# A nanobody against the helix and strand of an acylphosphatase

A methionine stands out from a helix of the acylphosphatase of Candidatus Beckwithbacteria, offering a flexible, oily side chain to anything that docks there. Beside it lie a phenylalanine and a lysine, and beyond the helix a short loop leads into a strand. This surface was the target for a nanobody of 123 residues.

Target sequence: MKIIVSGRIQGVGFRYWLKGKFMELGIDGKVWNNDDGTVGVEFSAGSDPSKKLLGMLKQGPPLARVDKVTILKE

Starting nanobody: QVQLVESGGGLVQAGGSLRLSCAASGSGFRVIGKGWYRQAPGKERELVAAIYSDGSTKYADSVKGRFTISRDNAKNTVYLQMNSLKPEDTAVYYCNFRTLYRSGKVMVFSSYWGKGTPVTVSS

All structures and binding effects described here were computed, and would need experiments to confirm them. Numbering is sequential along each chain, with no antibody scheme applied.

In the starting model, the target's Met23 was flanked by the binder's Tyr52 and Arg98, and Arg98 also formed a salt bridge with target Asp28. The binder's third hypervariable loop, CDR3, ran along the target strand, making backbone hydrogen bonds to Gly29, Val31 and Asn33. Each trial applied one or more edits to the best nanobody so far, called the incumbent, and was compared with it.

## CDR1 beside the helix

According to the prediction, the first trial's edit, glycine 33 to lysine, made the binder worse at holding the target. The glycine had only grazed target Met23, and with lysine the nanobody could not be placed reliably on the target. A long, charged side chain may have been hard to accommodate beside the methionine, though no dependable structure was available to show it.

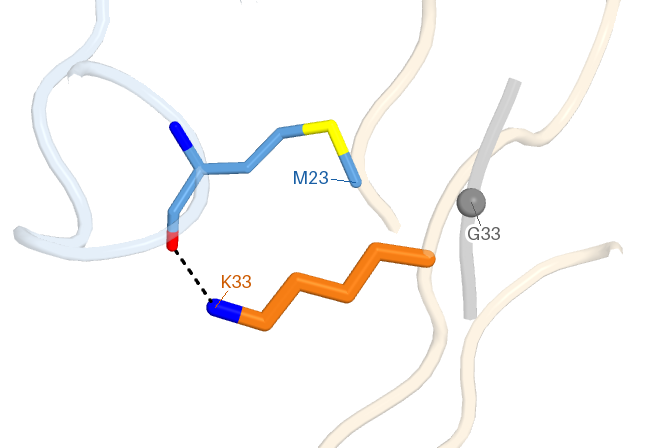
Glycine 33 to lysine beside target Met23, with the old side chain in gray, the new one in orange and target residues in blue. Only one of the repeated predictions is pictured each time, with dashes for its possible hydrogen bonds; some don't hold up in repeat predictions, and the text doesn't count them.

The predicted effect of glycine 33 to arginine, judged against the incumbent, was a reduction in binding. Once more the light touch on target Met23 gave way to an uncertain docking. Arginine shares lysine's length and positive charge, so the two trials could not separate a problem of size from one of charge.

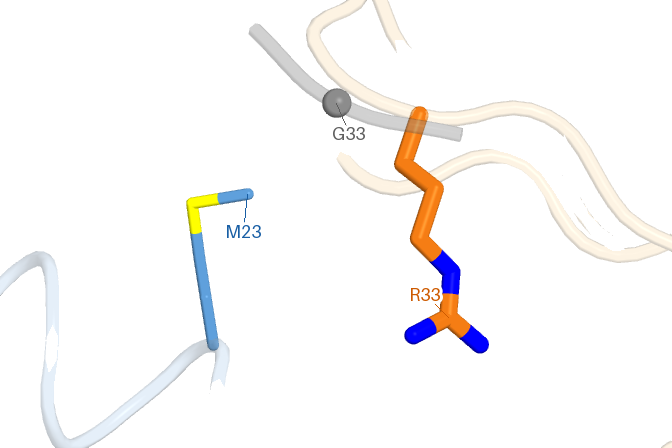
Glycine 33 to arginine, shown with target Met23.

## CDR3 along the strand, and CDR2 near the helix

For glycine 33 to proline, phenylalanine 109 to alanine and serine 110 to tyrosine together, the computed result was weaker binding. The binder's Phe109 had rested against target Lys19, Phe22 and Val31, while Ser110 had brushed target Asp28. The variant gave no trustworthy arrangement. Losing the aromatic ring was a plausible cause, but the rigid proline or bulky tyrosine could also have contributed. The starting design remained the incumbent.

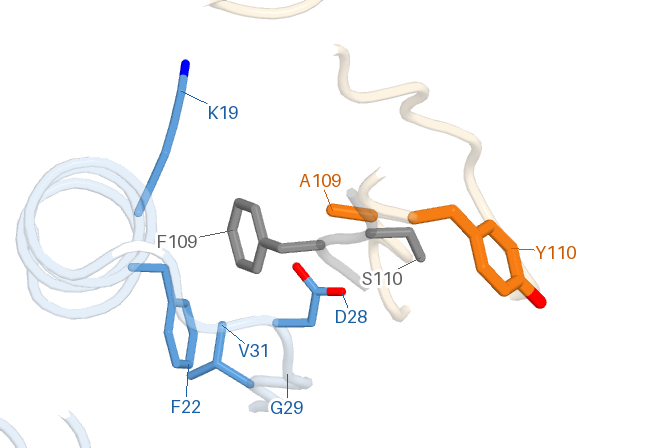
Phenylalanine 109 to alanine and serine 110 to tyrosine, overlaid on the earlier pose with target Lys19, Phe22, Asp28, Gly29 and Val31.

Serine 110 to aspartate was predicted to stabilize the complex greatly, and this variant became the incumbent. The local contact did not explain the gain, because the new carboxylate sat near target Asp28, where like charges should repel. Elsewhere, the binder's framework Arg45 gained a hydrogen bond to the backbone of target Gly26, and binder Val106 settled against target Lys30. The edit may therefore have acted indirectly, by adjusting how the nanobody sat.

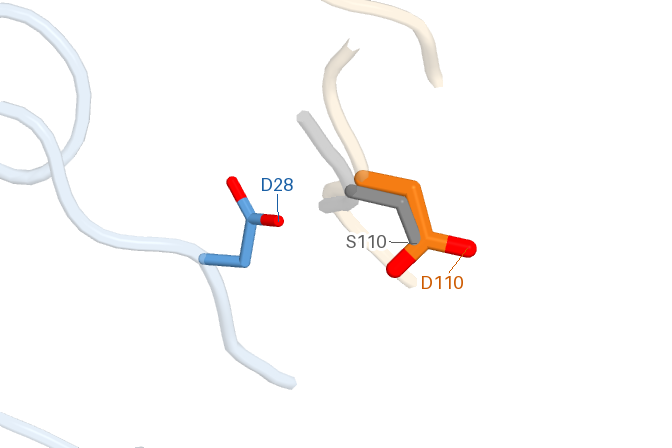
Serine 110 to aspartate next to target Asp28.

In the prediction, combining tyrosine 52 to glutamate, aspartate 54 to valine and methionine 107 to isoleucine made the binder far worse at holding the target. The binder's Tyr52 had covered target Met23, and Met107 had lain against target Arg15 and Val31. No reliable docking remained. A charge facing the methionine could have been costly, as could a branched side chain at the strand pairing, but the trial isolated neither.

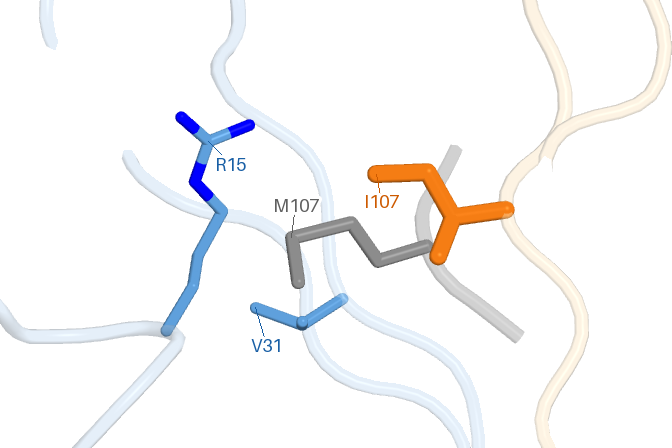
Methionine 107 to isoleucine, overlaid on the earlier pose with target Arg15 and Val31.

Against the incumbent, the modelled effect of valine 106 to threonine was a reduction in binding. Threonine has nearly the shape of valine and kept its contacts with target Lys30 and Trp32. Next door, binder Met107 lost its packing against target Val31, although binder Lys105 gained a backbone hydrogen bond to target Arg15. Exchanging a methyl group for a hydroxyl may have subtly disturbed the fit along the strand.

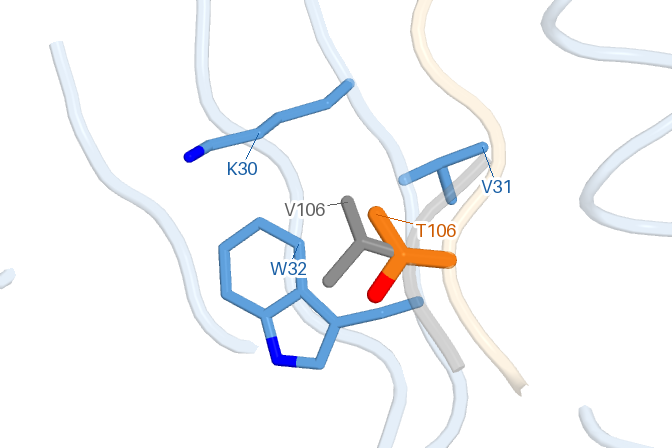
Valine 106 to threonine with target Lys30, Val31 and Trp32.

The computation for isoleucine 51 to proline gave much weaker binding. This CDR2 isoleucine had made no lasting contact with the target, yet the variant could not be docked with confidence. Proline restricts the backbone and lacks an amide hydrogen, so it probably distorted the segment that presented binder Ala50 and Tyr52 to target Met23.

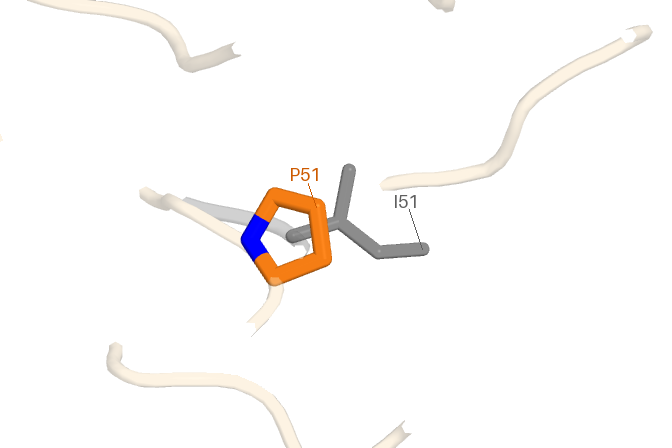
Isoleucine 51 to proline, with no target residue near enough to be drawn.

Together, lysine 58 to arginine, lysine 105 to arginine and aspartate 110 to asparagine were predicted to destabilize the complex greatly. The contacts changed little: binder position 58 lost a faint touch on target Glu24, Arg105 preserved the salt bridge to target Asp35, and Asn110 only skimmed target Asp28. Given the earlier gain from Asp110, its removal was a reasonable suspect, although the other edits could not be cleared.

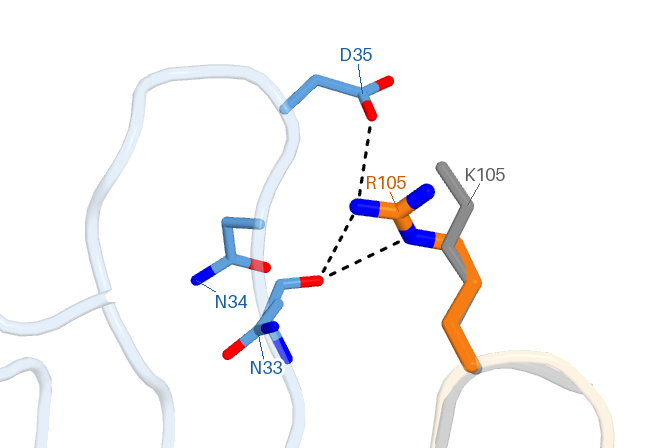
Lysine 105 to arginine near target Asn33, Asn34 and Asp35.

## Between the helix and the strand

According to the model, phenylalanine 109 to glutamine made the binder far worse at holding the target. The ring had spanned target Lys19 and Phe22 on the helix and Val31 on the strand, while its backbone paired with target Gly29. With glutamine, the placement of the nanobody became uncertain. A polar amide was presumably a poor match for this largely hydrocarbon surface.

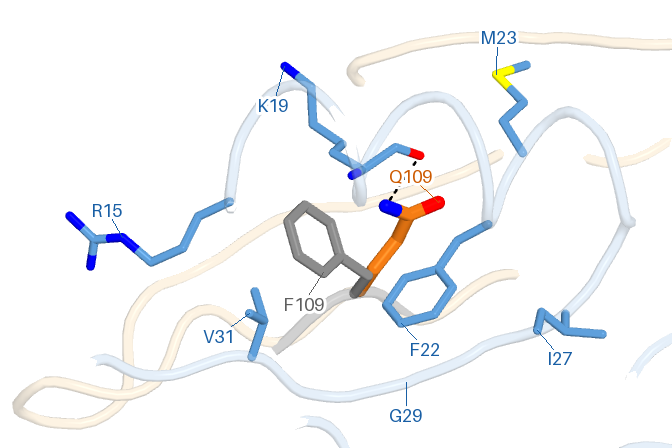
Phenylalanine 109 to glutamine among target residues including Lys19, Phe22, Gly29 and Val31.

The expected effect of phenylalanine 109 to methionine, relative to the incumbent, was a large reduction in binding. Methionine reached the same target residues and kept the backbone bond to Gly29. However, binder Val106 came away from target Lys30 and binder Ser111 lost its backbone bond to target Asp28, while binder Lys105 gained one to target Arg15. Taken with the glutamine result, this suggested that the site needed the flat, rigid shape of the ring as well as its hydrophobicity.

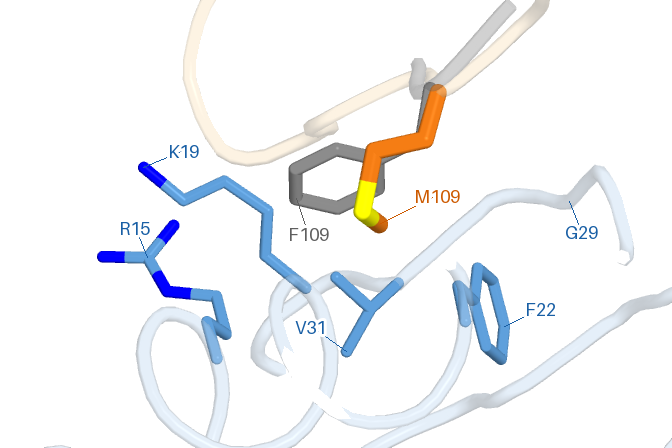
Phenylalanine 109 to methionine with target Arg15, Lys19, Phe22, Gly29 and Val31.

## The surroundings of target Met23 and Asp28

Computed for glycine 35 to serine, isoleucine 51 to methionine, valine 106 to glutamate and aspartate 110 to histidine, binding was much weaker. Several new contacts looked attractive: binder Glu106 formed a salt bridge with target Lys30, His110 hydrogen-bonded to target Asp28, and Lys105 gained backbone bonds to target Arg15 and Asn33. But binder Arg45 let go of target Gly26, and binder Ala50 left target Met23, which the new Ser35 and Met51 hardly reached. The added polar contacts did not ensure a better design, and again a variant lacking Asp110 fared badly, without proving that loss responsible.

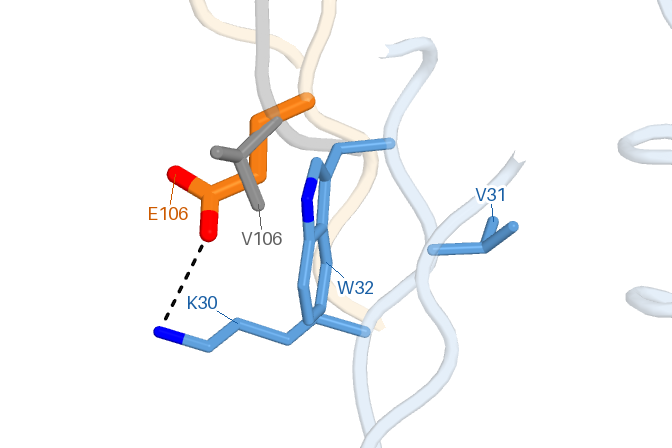
Valine 106 to glutamate with target Lys30, Val31 and Trp32.

Glycine 35 to alanine left the predicted stability of the complex about unchanged. Both residues made only glancing contact with target Met23, so the added methyl group seemed to fit without contributing. The incumbent kept its glycine.

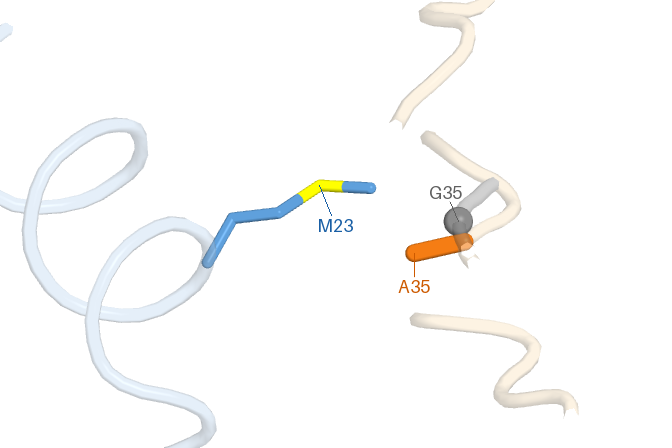
Glycine 35 to alanine near target Met23.

By the prediction, lysine 34 to arginine, alanine 50 to serine, isoleucine 51 to proline and tyrosine 52 to arginine jointly made the binder far worse at holding the target. The binder's Ala50 and Tyr52 had pressed against target Met23, with Lys34 at its fringe, and the variant had no dependable docking. More polar residues around the methionine may have hurt, but Pro51 had already produced a large loss alone, so little could be learned about its companions.

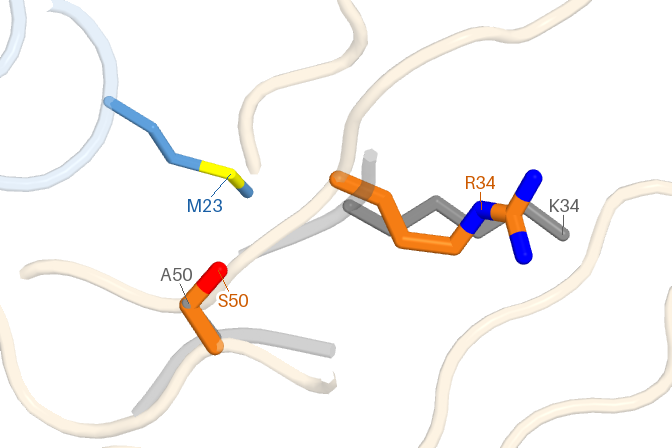
Lysine 34 to arginine and alanine 50 to serine, overlaid on the earlier pose with target Met23.

Judged against the incumbent, the computed effect of arginine 98 to lysine was a reduction in binding. Lysine reproduced arginine's contacts with the target: packing against Met23, a hydrogen bond to the Ile27 backbone and a salt bridge with Asp28. The losses appeared farther off, between binder Arg45 and target Gly26 and between binder Lys105 and target Asp35. The shorter side chain may have kept its partners only by shifting the nanobody.

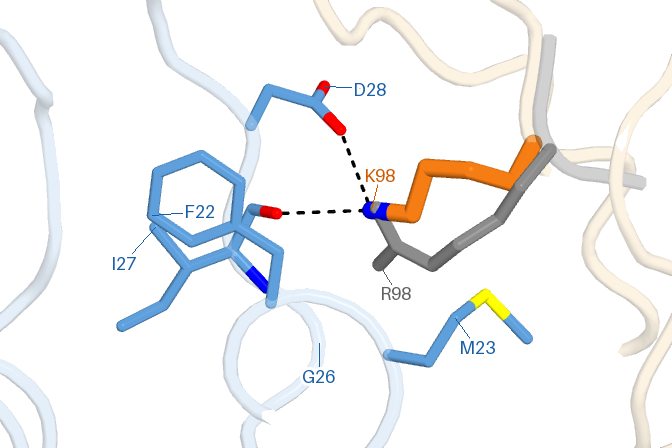
Arginine 98 to lysine with target Phe22, Met23, Gly26, Ile27 and Asp28.

For arginine 98 to phenylalanine, the calculation gave weaker binding. The ring lay against target Phe22 and Met23 but could not replace the polar bonds to target Ile27 and Asp28, and binder Ala50 lost its contact with the methionine. In this setting, the extra hydrophobic packing apparently did not repay what was given up.

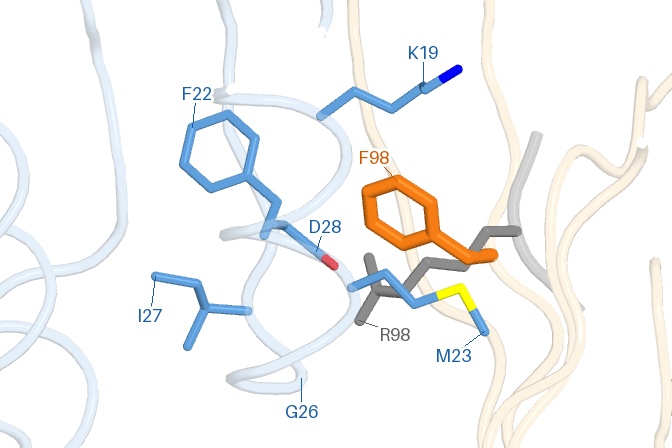
Arginine 98 to phenylalanine among target residues including Phe22, Met23, Ile27 and Asp28.

The combination of arginine 98 to phenylalanine, valine 106 to glutamate, methionine 107 to aspartate and serine 111 to histidine was predicted to stabilize the complex, and all four edits entered the incumbent. The binder's Phe98 now lay against target Lys19, Phe22 and Met23. Binder His111 kept the backbone bond to target Asp28, hydrogen-bonded to the backbones of target Phe22 and Ile27, and nestled against target Met23, Gly26 and Ile27.

Along the strand, binder Asp107 traded methionine's packing for a salt bridge with target Arg15 while keeping its backbone pairing with target Val31. Binder Glu106 stayed on target Trp32 but left Lys30. Target Arg15 also gained a bond from the backbone of binder Lys105 and was no longer close to the like charge of binder Arg102. Some packing was lost, between binder Ala50 and target Met23 and between binder Phe109 and target Val31.

Since Phe98 alone had been unfavorable, its companions evidently mattered. Binder His111 may have supplied the polar bonding that left with Arg98, but no single edit could be credited.

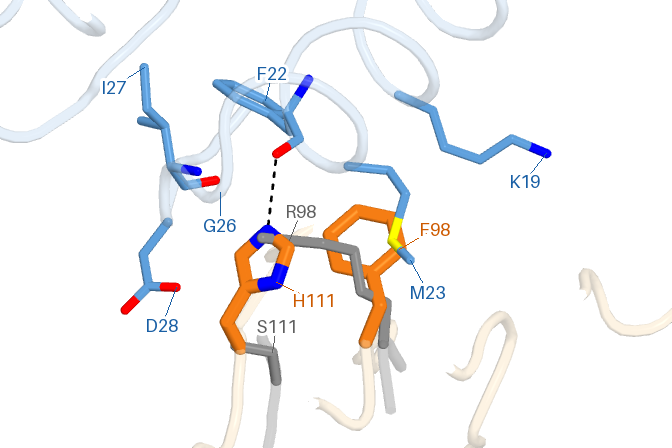
Arginine 98 to phenylalanine and serine 111 to histidine with target Lys19, Phe22, Met23, Gly26, Ile27 and Asp28.

According to the prediction, glycine 33 to alanine made the binder better at holding the target, and the edit was carried forward. The methyl group turned a marginal contact with target Met23 into real packing, although binder Tyr52 lost its own contact there. Read alongside lysine and arginine at this position, the result suggested room for a small nonpolar side chain.

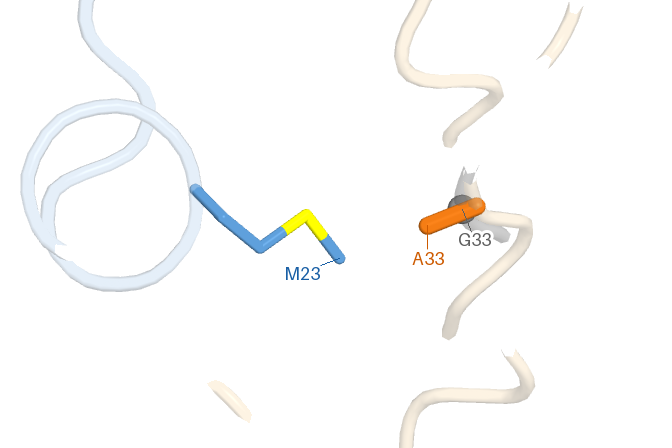
Glycine 33 to alanine beside target Met23.

## The rim of the interface

The modelled effect of lysine 105 to glycine on binding was roughly neutral, and the incumbent retained lysine. The salt bridge to target Asp35 vanished, while the backbone hydrogen bond to target Arg15 survived. That bridge probably contributed little, as is common where water competes for both charges.

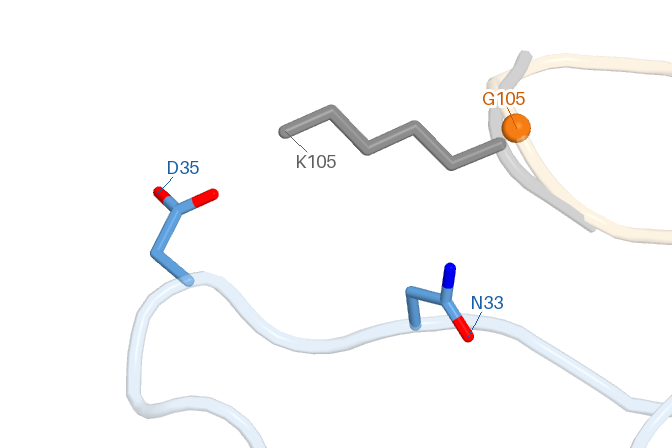
Lysine 105 to glycine with target Asn33 and Asp35.

Computed for phenylalanine 29 to proline, aspartate 54 to glycine and tyrosine 101 to glutamate, binding was tighter, and the variant became the incumbent. None of these binder positions touched the target consistently, before or after, but binder Tyr52 regained its packing against target Met23. A change in loop shape was possible, though the contacts did not reveal which edit helped or how.

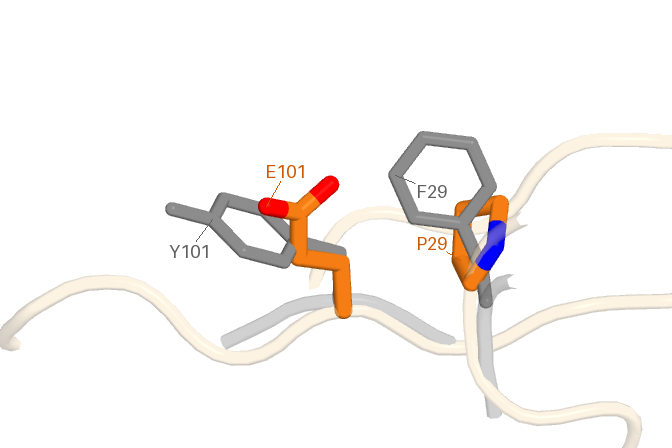
Phenylalanine 29 to proline and tyrosine 101 to glutamate, with no target residue near enough to be drawn.

## The whole interface

That incumbent was the best design overall, with a confidently modelled interface and far better predicted binding than the start. It carried Pro29, Ala33, Gly54, Phe98, Glu101, Glu106, Asp107, Asp110 and His111.

Final nanobody: QVQLVESGGGLVQAGGSLRLSCAASGSGPRVIAKGWYRQAPGKERELVAAIYSGGSTKYADSVKGRFTISRDNAKNTVYLQMNSLKPEDTAVYYCNFFTLERSGKEDVFDHYWGKGTPVTVSS

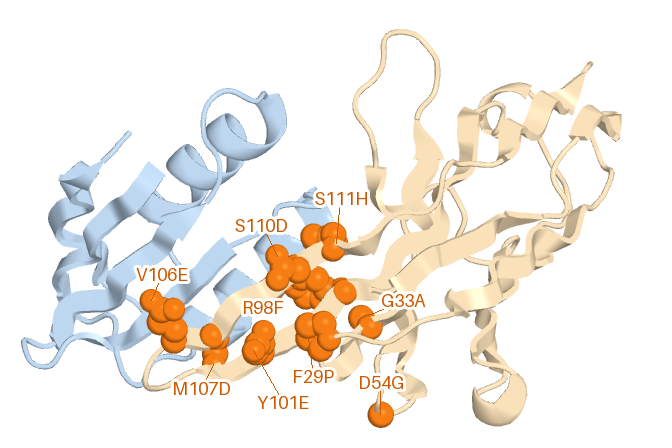
The final complex, with the target in pale blue, the binder in pale orange and the side chains that differ from the start as orange spheres.

The predictions favored a binder that covered the target's Lys19, Phe22 and Met23 with well-fitted nonpolar groups. That meant phenylalanine at binder position 109 and a small alanine at 33, with Ala50 and Tyr52 also lining the methionine. At position 98, arginine was preferred among single edits, and phenylalanine was favored only in company with Glu106, Asp107 and His111. In that set, the histidine bonded to the target backbone near the end of the helix, and the aspartate answered the charge of target Arg15.

The favored designs also kept CDR3 paired with the backbone of target Gly29 and Val31, and carried aspartate at binder position 110 despite its nearness to target Asp28. On the binder, the predictions argued against long positive side chains at 33, proline at 51, lysine at 98, threonine at 106 and any of the tested replacements for the ring at 109.